Mutations at the interface between an antibody Fv and a bacterial PqqD family protein

The antibody covered a surface of the bacterial PqqD family protein made up of strands, their connecting loops and part of a helix, where hydrophobic and charged side chains lay close together. A prediction model produced all the structures and binding outcomes described here, and none was measured.

Target sequence: MATPPIDFYSSEALQFKFSNKIMFRELDEESVLLNLNDESYYALNATGTFLWKELVRNQSLANAFVSFKKHYQVETEQAKLDFTELVQRLIDKKFGEIESMAVSGG

Starting Fv: VH: EVQLVESGGGLVQPGGSLRLSCAASGFTHDVYVDHWVRQAPGKGLEWVASITSYNGYTYYADSVKGRFTISADTSKNTAYLQMNSLRAEDTAVYYCAREILYLVGNIDKYEEYWGQGTLVTVSS VL: DIQMTQSPSSLSASVGDRVTITCRASQSKFTALAWYQQKPGKAPKLLIYSVSKLQSGVPSRFSGSRSGTDFTLTISSLQPEDFATYYCQQSNVLRSIWTFGQGTKVEIK

Co-folded model of the target and the binder:
């Protein structure tokens, strides 16, 4: 299935839904994602580590992007490209997927 | 309160067998690794074996491979170390340790627990 | 073969001294390094995990660092309760295998 385009303008439109049984282990300035079901893994550099943590903390893709751009202080269009590339890599490696955010009545 | 308690140590002759238990209580985590680590008198720590809770895979140090078997009974929350063909150099205090594996929502947390140890003496 | 070289094997120091213990690993990729303190008759106590992260309840005078495959435990100002044996431990995060260094005994001068 093709990944839907990231909506950078609506803070409540899209979220990153994490796959089950993904372990994150920080090794210093880098980290590893491990899928405990099949022991597949993906190494994250410092930028990828920061993004992963922001995806965990925010779950809103737009809010995670705001934090990502603010931290690296890069031009907005370059930040969108970098953010999109990193998120797409996580999806390709089966660590999660983009989905519409659920509306809560609570 | 979480606790690990080793048992089954004692005196055994060379060539004999012994089974150690590591009973876990108070744990609510279902994703973890249980380890056995030994320490000969006056010597350093030596990792012996491990078993994962999520897929049951086992790993062994070369010094014990083929002689020791780690296993677990999840219904009793207990790990075991079956030690066969024991040698004098297997004399040690045997510790069990549990390494908690946190999933995505606990990304900056690491927990590891140790038992008090049980003495195995291999002597004629 | 996993190779861990811990040095020194022992050292003597006074209260207030800065103490440095070094561990060299044969491989640093996908490995986490931990430091443990052990007192006679007790189980090892985890001080540092993931190279430099301080375990809860451990005093801030303990710190860990890395340069390439060389890993260092530093005690910035030695206290009386710090006289113990220290071990580094390499953990392969892709497999559940631990390897300990040979230990460093820290004794009072």
């Amino acid at each position: 299935m093709a990944t839907p385009p990231i909506d950078f303008y609506s803070s409540e439109a899209l979220q990153f839904k994490f796959s089950n049984k993904i372990m994150f282990r920080e090794l210093d300035e880098e980290s590893v994602l491990l899928n405990l079901n099949d022991e597949s893994y993906y190494a994250l550099n410092a930028t990828g580590t920061f993004l992963w943590k922001e995806l965990v903390r925010n779950q809103s893709l737009a809010n995670a992007f705001v934090s990502f751009k603010k931290h690296y202080q890069v031009e907005t269009e370059q930040a969108k490209l970098d953010f999109t590339e990193l998120v797409q890599r996580l999806i390709d490696k089966k660590f999660g997927e983009i989905e519409s955010m659920a509306v809560s009545g609570g | 309160e979480v606790q690990l308690v080793e048992s089954g140590g004692g005196l055994v002759q060379p060539g004999g067998s012994l089974r150690l238990s590591c009973a876990a209580s108070g744990f609510t985590h279902d994703v973890y690794v249980d380890h056995w680590v030994r320490q000969a008198p006056g010597k350093g720590l030596e990792w012996v074996a491990s078993i994962t809770s999520y897929n049951g895979y086992t790993y062994y140090a070369d010094s014990v491979k083929g002689r020791f078997t780690i296993s677990a009974d999840t219904s009793k929350n207990t790990a075991y170390l079956q030690m066969n063909s024991l040698r004098a150099e297997d004399t040690a205090v045997y510790y069990c340790a549990r390494e908690i594996l946190y999933l995505v929502g606990n990304i900056d947390k690491y927990e590891e627990y140790w038992g008090q140890g049980t003495l195995v003496t291999v002597s004629s | 073969d996993i190779q861990m070289t811990q040095s020194p094997s022992s050292l003597s120091a006074s209260v207030g001294d800065r103490v440095t213990i070094t561990c060299r690993a044969s491989q640093s990729k996908f490995t986490a390094l931990a430091w443990y303190q052990q007192k006679p008759g007790k189980a090892p106590k985890l001080l540092i995990y993931s190279v430099s992260k301080l375990q809860s309840g451990v005093p801030s005078r303990f710190s860990g660092s890395r340069s390439g495959t060389d890993f260092t435990l530093t005690i910035s100002s030695l206290q009386p309760e710090d006289f113990a044996t220290y071990y580094c431990q390499q953990s392969n995060v892709l497999r559940s295998i631990w390897t300990f260094g040979q230990g460093t005994k820290v004794e009072i001068k």

Residues were numbered sequentially along each chain, without an antibody numbering scheme. In the starting model, heavy-chain CDR-H3 lay along the target strand running from Lys21 to Glu26 and reached the helix bearing Trp52 and Arg57, while CDR-H2 met target Leu36 and Glu39. The light-chain loops covered target Leu27, Asp28, Val32 and Tyr41. Each mutant was compared with the parent sequence, meaning the best design up to that point.

1. Heavy-chain E99G + light-chain F30I was predicted to bind worse. Heavy-chain Glu99 had formed a salt bridge with target Arg25, and light-chain Phe30 had packed against target Val32, Tyr41 and Ala43. Glycine removed the charge and isoleucine the aromatic ring, so either could have mattered. The mutant could not be placed reliably on the target, leaving its contacts unknown.

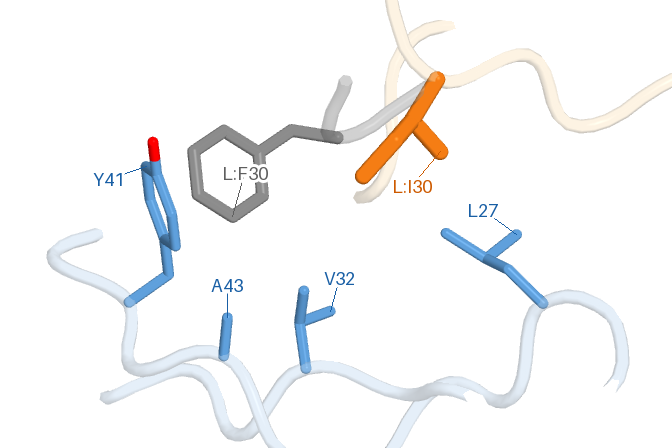
Light-chain F30I near target Leu27, Val32, Tyr41 and Ala43, with the old side chain gray, the new one orange and target residues blue. Each close-up shows one of several predicted models, with close polar atoms joined by dashes; the discussion ignores those that don't recur across predictions.

2. Light-chain V51A scored above the parent sequence and replaced it. Both valine and alanine at this CDR-L2 position rested against target Asp28, so the contacts did not explain the gain. A small side chain may simply have fitted more easily beside this charged loop residue.

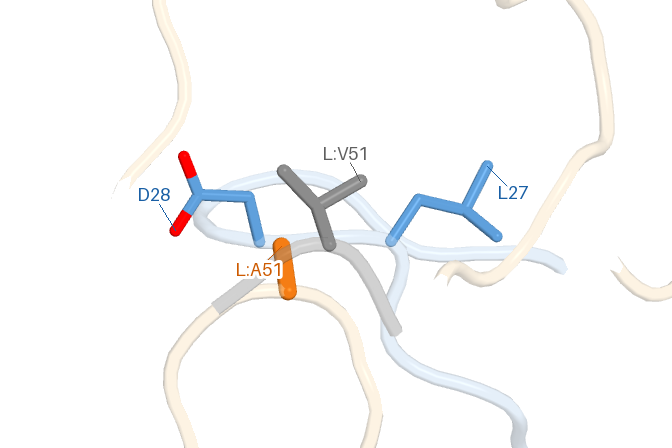
Light-chain V51A beside target Leu27 and Asp28.

3. Light-chain S52A + V93I gave a large predicted loss. Removing the hydroxyl of light-chain Ser52 ended its hydrogen bond to target Asp28, and alanine found no stable partner. In CDR-L3, isoleucine touched target Arg25, Leu27 and Val32 just as valine had. The missing bond was the visible change, although crowding by isoleucine could not be excluded.

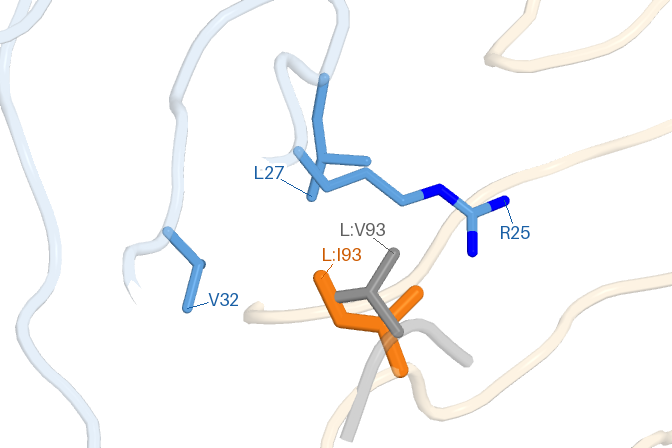
Light-chain V93I with target Arg25, Leu27 and Val32.

4. Heavy-chain L103I + light-chain A32L was expected to be a weaker binder. The CDR-H3 isoleucine kept leucine's contact with target Lys21 and added Ile22, while the CDR-L1 leucine reached target Arg25 as well as Leu27, which alanine had already touched. Broader contact thus brought no benefit, perhaps because the new shapes fitted less well.

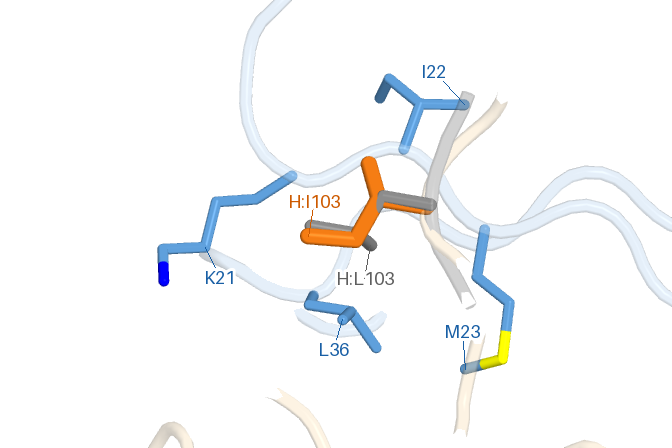
Heavy-chain L103I near target Lys21, Ile22, Met23 and Leu36.

5. Heavy-chain Y102F + V104M scored about level with the parent sequence, which was retained. Either aromatic ring at heavy-chain position 102 only grazed target Met23 and Phe24, suggesting little role for the tyrosine hydroxyl. Methionine kept valine's packing on target Phe18 and made a backbone hydrogen bond with Ile22. Another backbone bond appeared between light-chain Thr31 and target Asp28, without a net predicted gain.

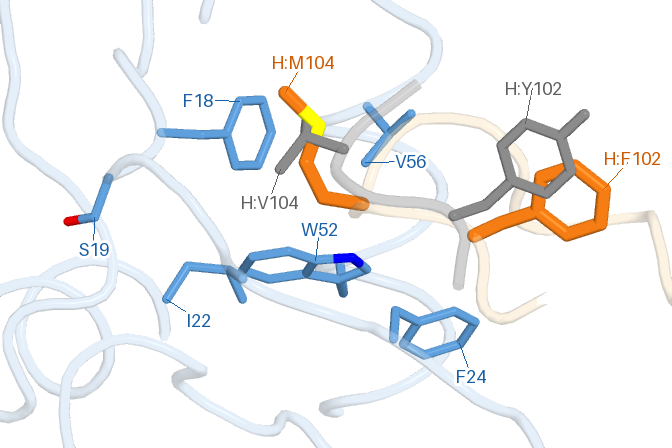
Heavy-chain Y102F + V104M with target Phe18, Ile22, Phe24, Trp52 and Val56.

6. Heavy-chain Y110R + light-chain L94I was inferior by the score. Heavy-chain Tyr110 had only brushed target Arg25, and its replacement set a positive charge beside that arginine, a plausible source of repulsion. Target Arg57 also lost its contacts with heavy-chain Ile107 and Asp108. Light-chain position 94 packed on target Tyr41 before and after.

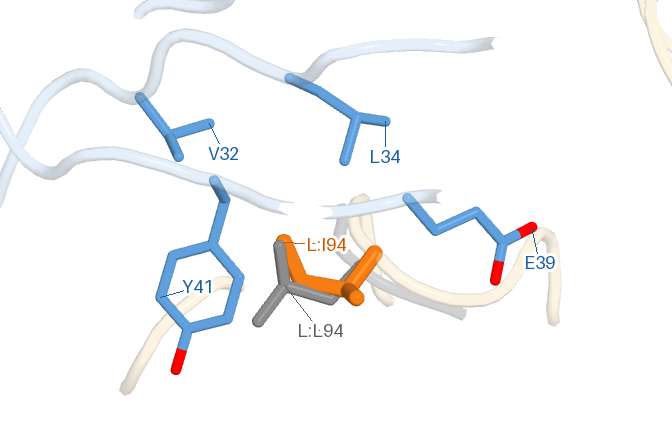
Light-chain L94I near target Val32, Leu34, Glu39 and Tyr41.

7. Light-chain A32E was predicted to bind worse. The glutamate kept alanine's contact with target Leu27 and formed a salt bridge with Arg25, but heavy-chain Glu99 lost its own bridge to that arginine. The new acid therefore seemed to compete for a partner already in use. Heavy-chain Ile107 also left target Lys53 and Arg57, and new hydrogen bonds from heavy-chain Asn55 and Tyr59 to target Leu36 and Glu39, respectively, did not compensate.

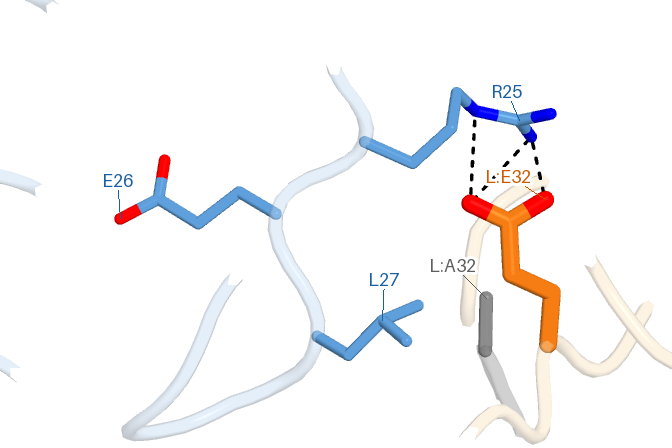
Light-chain A32E beside target Arg25, Glu26 and Leu27.

8. Light-chain L94I alone left predicted binding essentially unchanged and was not adopted. Isoleucine packed on target Tyr41 as leucine had, and heavy-chain Val104 gained contact with target Ile22. This tolerance pointed to heavy-chain Y110R as the likely cause of the loss in mutant 6.

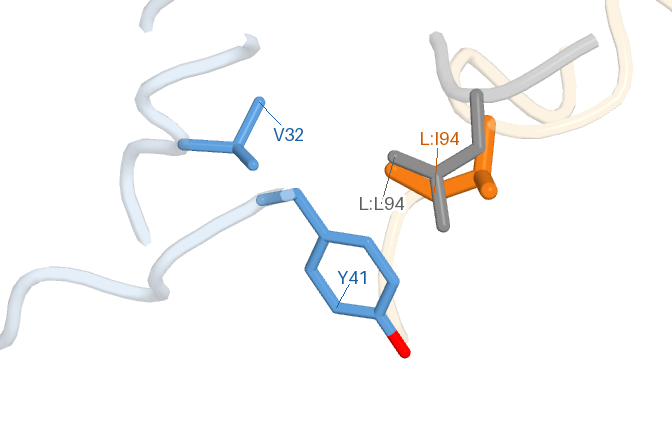
Light-chain L94I with target Val32 and Tyr41.

9. Light-chain L94Y scored far below the parent sequence. Leucine had rested on target Tyr41, but with tyrosine the model found no dependable binding arrangement. Since isoleucine had been accepted, the site probably suited a medium aliphatic side chain and could not accommodate a larger ring with a polar tip.

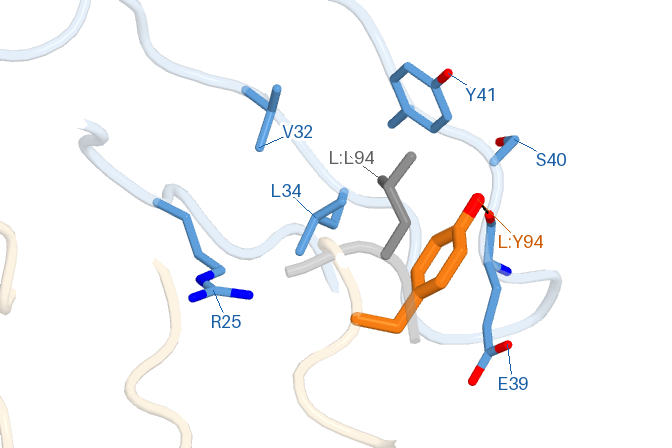
Light-chain L94Y near target Arg25, Val32, Leu34, Glu39 and Tyr41.

10. Heavy-chain E99W + L103M was expected to be a much weaker binder. Tryptophan exchanged the salt bridge to target Arg25 for packing on Met23 and Arg25, while methionine kept the contact with target Lys21 and added Leu36. Despite some new contacts elsewhere, heavy-chain Ile107 and Asp108 lost target Arg57, and light-chain Ser50 lost its hydrogen bond to the backbone of target Glu26. As in mutant 1, removing the acid accompanied a loss, though neither mutant isolated it.

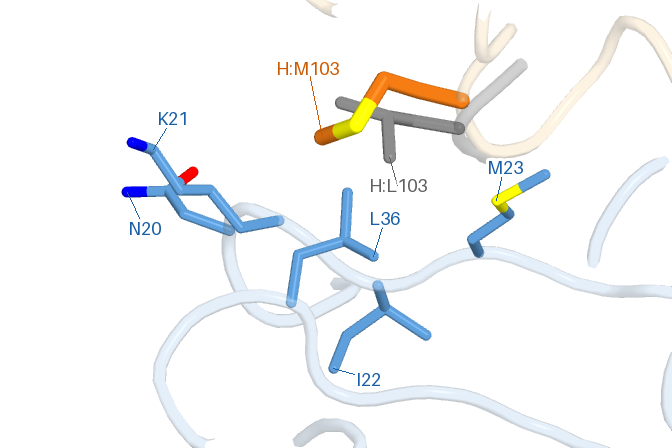
Heavy-chain L103M near target Lys21, Ile22, Met23 and Leu36.

11. Light-chain T31Q + S91L produced a predicted gain and became the parent sequence. Old and new side chains alike made only marginal contact, light-chain position 31 with target Leu27 and position 91 with target Arg25. Heavy-chain Val104 gained packing on target Ile22, but that had also happened without benefit in mutant 8. The contacts left the improvement unexplained, and neither mutation could be credited alone.

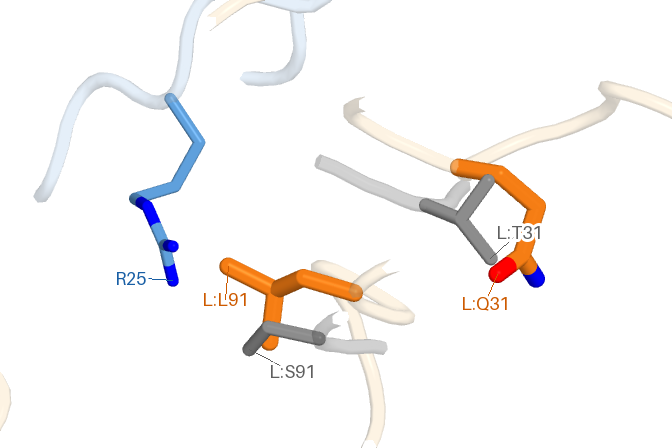
Light-chain T31Q + S91L with target Arg25.

12. Heavy-chain L103Q + light-chain V93F was predicted to bind far worse. Glutamine put a polar amide where leucine had packed on target Lys21, and phenylalanine brought a ring where valine had fitted against target Arg25, Leu27 and Val32. The mutant's placement was too uncertain to assign contacts. Together with mutant 3, this suggested limited room at light-chain position 93, although both carried a second mutation.

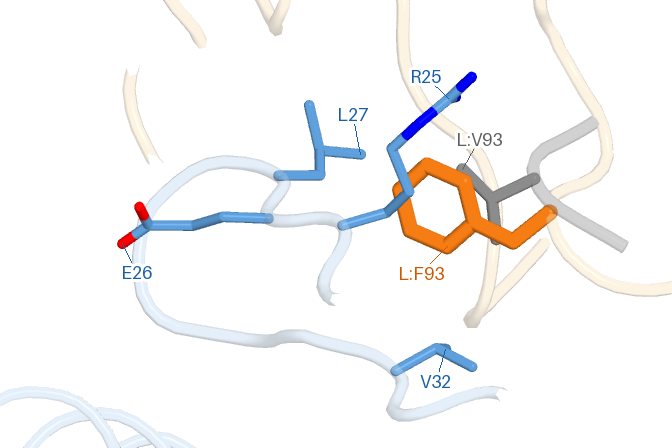
Light-chain V93F among target Arg25, Glu26, Leu27 and Val32.

13. Heavy-chain Y57K + Y102P was superior by the score and was carried forward. In CDR-H2, lysine replaced tyrosine's hydrogen bond to target Glu39 with a salt bridge and still packed against it. In CDR-H3, where tyrosine had barely reached the target, proline packed on Met23 and Arg25 and made a backbone hydrogen bond with Phe24. Nearby, heavy-chain Leu101 shifted from target Met23 to Leu36, and heavy-chain Leu103 left target Lys21. Charge pairing, a stiffer loop held against the strand, or both could have accounted for the gain.

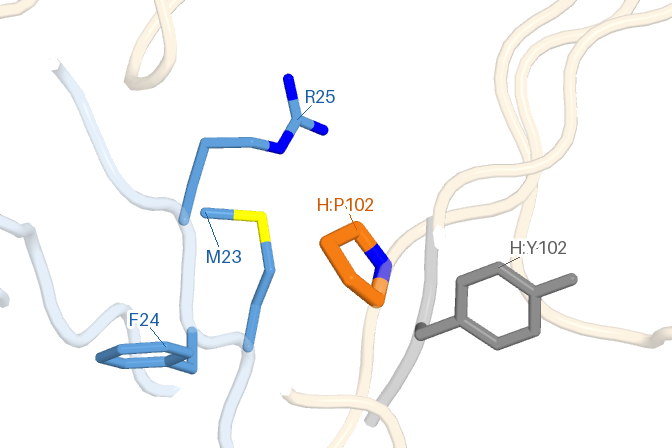
Heavy-chain Y102P against target Met23, Phe24 and Arg25.

14. Heavy-chain P102L + light-chain A51Y resulted in a large predicted loss. Leucine merely skimmed target Phe24, giving up proline's packing and backbone bond, and heavy-chain Val104 lost both its packing and its backbone bond with target Ile22. The light-chain tyrosine touched target Leu27 in addition to Asp28. The result fitted both a role for proline in shaping CDR-H3 and the earlier preference for a small residue at light-chain position 51.

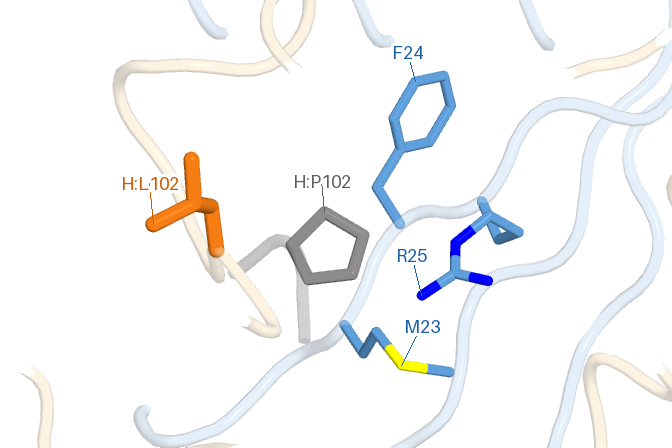
Heavy-chain P102L beside target Met23, Phe24 and Arg25.

15. Light-chain F30L + A32L scored below the parent sequence. Leucine at light-chain position 30 kept target Tyr41 but lost Val32, which the phenylalanine ring had also covered. At position 32, leucine pressed on target Arg25 and Leu27, which alanine had only skirted in this parent sequence. Heavy-chain Asp108 also lost a salt bridge to target Lys53. Lost coverage or added bulk in CDR-L1 could have been responsible.

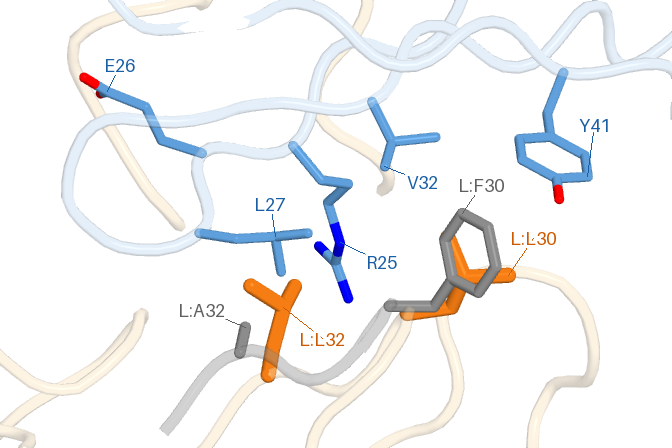
Light-chain F30L + A32L with target Arg25, Glu26, Leu27, Val32 and Tyr41.

The best design overall was mutant 13, which combined heavy-chain Y57K + Y102P with light-chain T31Q + V51A + S91L. It was predicted to bind far better than the starting Fv, with moderate confidence in the modelled interface.

Final Fv: VH: EVQLVESGGGLVQPGGSLRLSCAASGFTHDVYVDHWVRQAPGKGLEWVASITSYNGKTYYADSVKGRFTISADTSKNTAYLQMNSLRAEDTAVYYCAREILPLVGNIDKYEEYWGQGTLVTVSS VL: DIQMTQSPSSLSASVGDRVTITCRASQSKFQALAWYQQKPGKAPKLLIYSASKLQSGVPSRFSGSRSGTDFTLTISSLQPEDFATYYCQQLNVLRSIWTFGQGTKVEIK

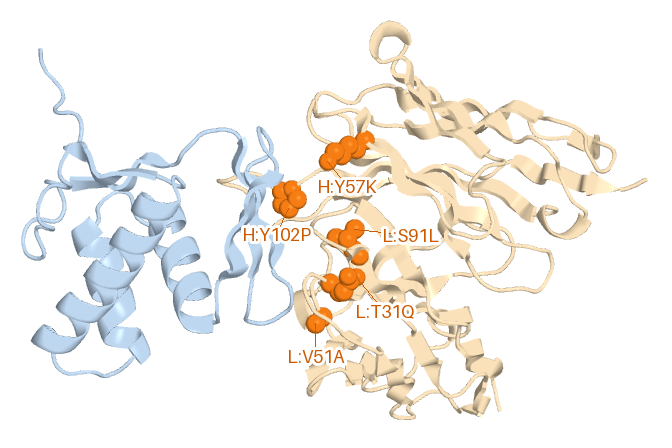
The final complex, with the target pale blue, the binder pale orange and side chains that differ from the start as orange spheres.

The predictions favored a binder whose CDR-H3 followed the target strand, with heavy-chain Pro102 and Val104 making backbone bonds to target Phe24 and Ile22. Hydrophobic heavy-chain Val104 and Ile107 covered target Phe18, Phe24, Trp52 and Val56. Opposite charges completed this side: heavy-chain Glu99 for target Arg25, heavy-chain Lys57 for target Glu39, and heavy-chain Asp108 for target Lys53 and Arg57. On the light chain, the favored pattern was small Ala51 and hydrogen-bonding Ser52 beside target Asp28, Ala32 near target Leu27, and aromatic Phe30, compact Val93 and leucine or isoleucine at position 94 over the patch around target Val32 and Tyr41. Several of these preferences rested only on paired mutations.

The predictions argued most directly against tyrosine at light-chain position 94 and a competing acid near target Arg25. Less directly, they disfavored a positive charge beside that arginine, removal of heavy-chain Glu99, replacement of heavy-chain Leu103, and added bulk at light-chain positions 32, 51 and 93.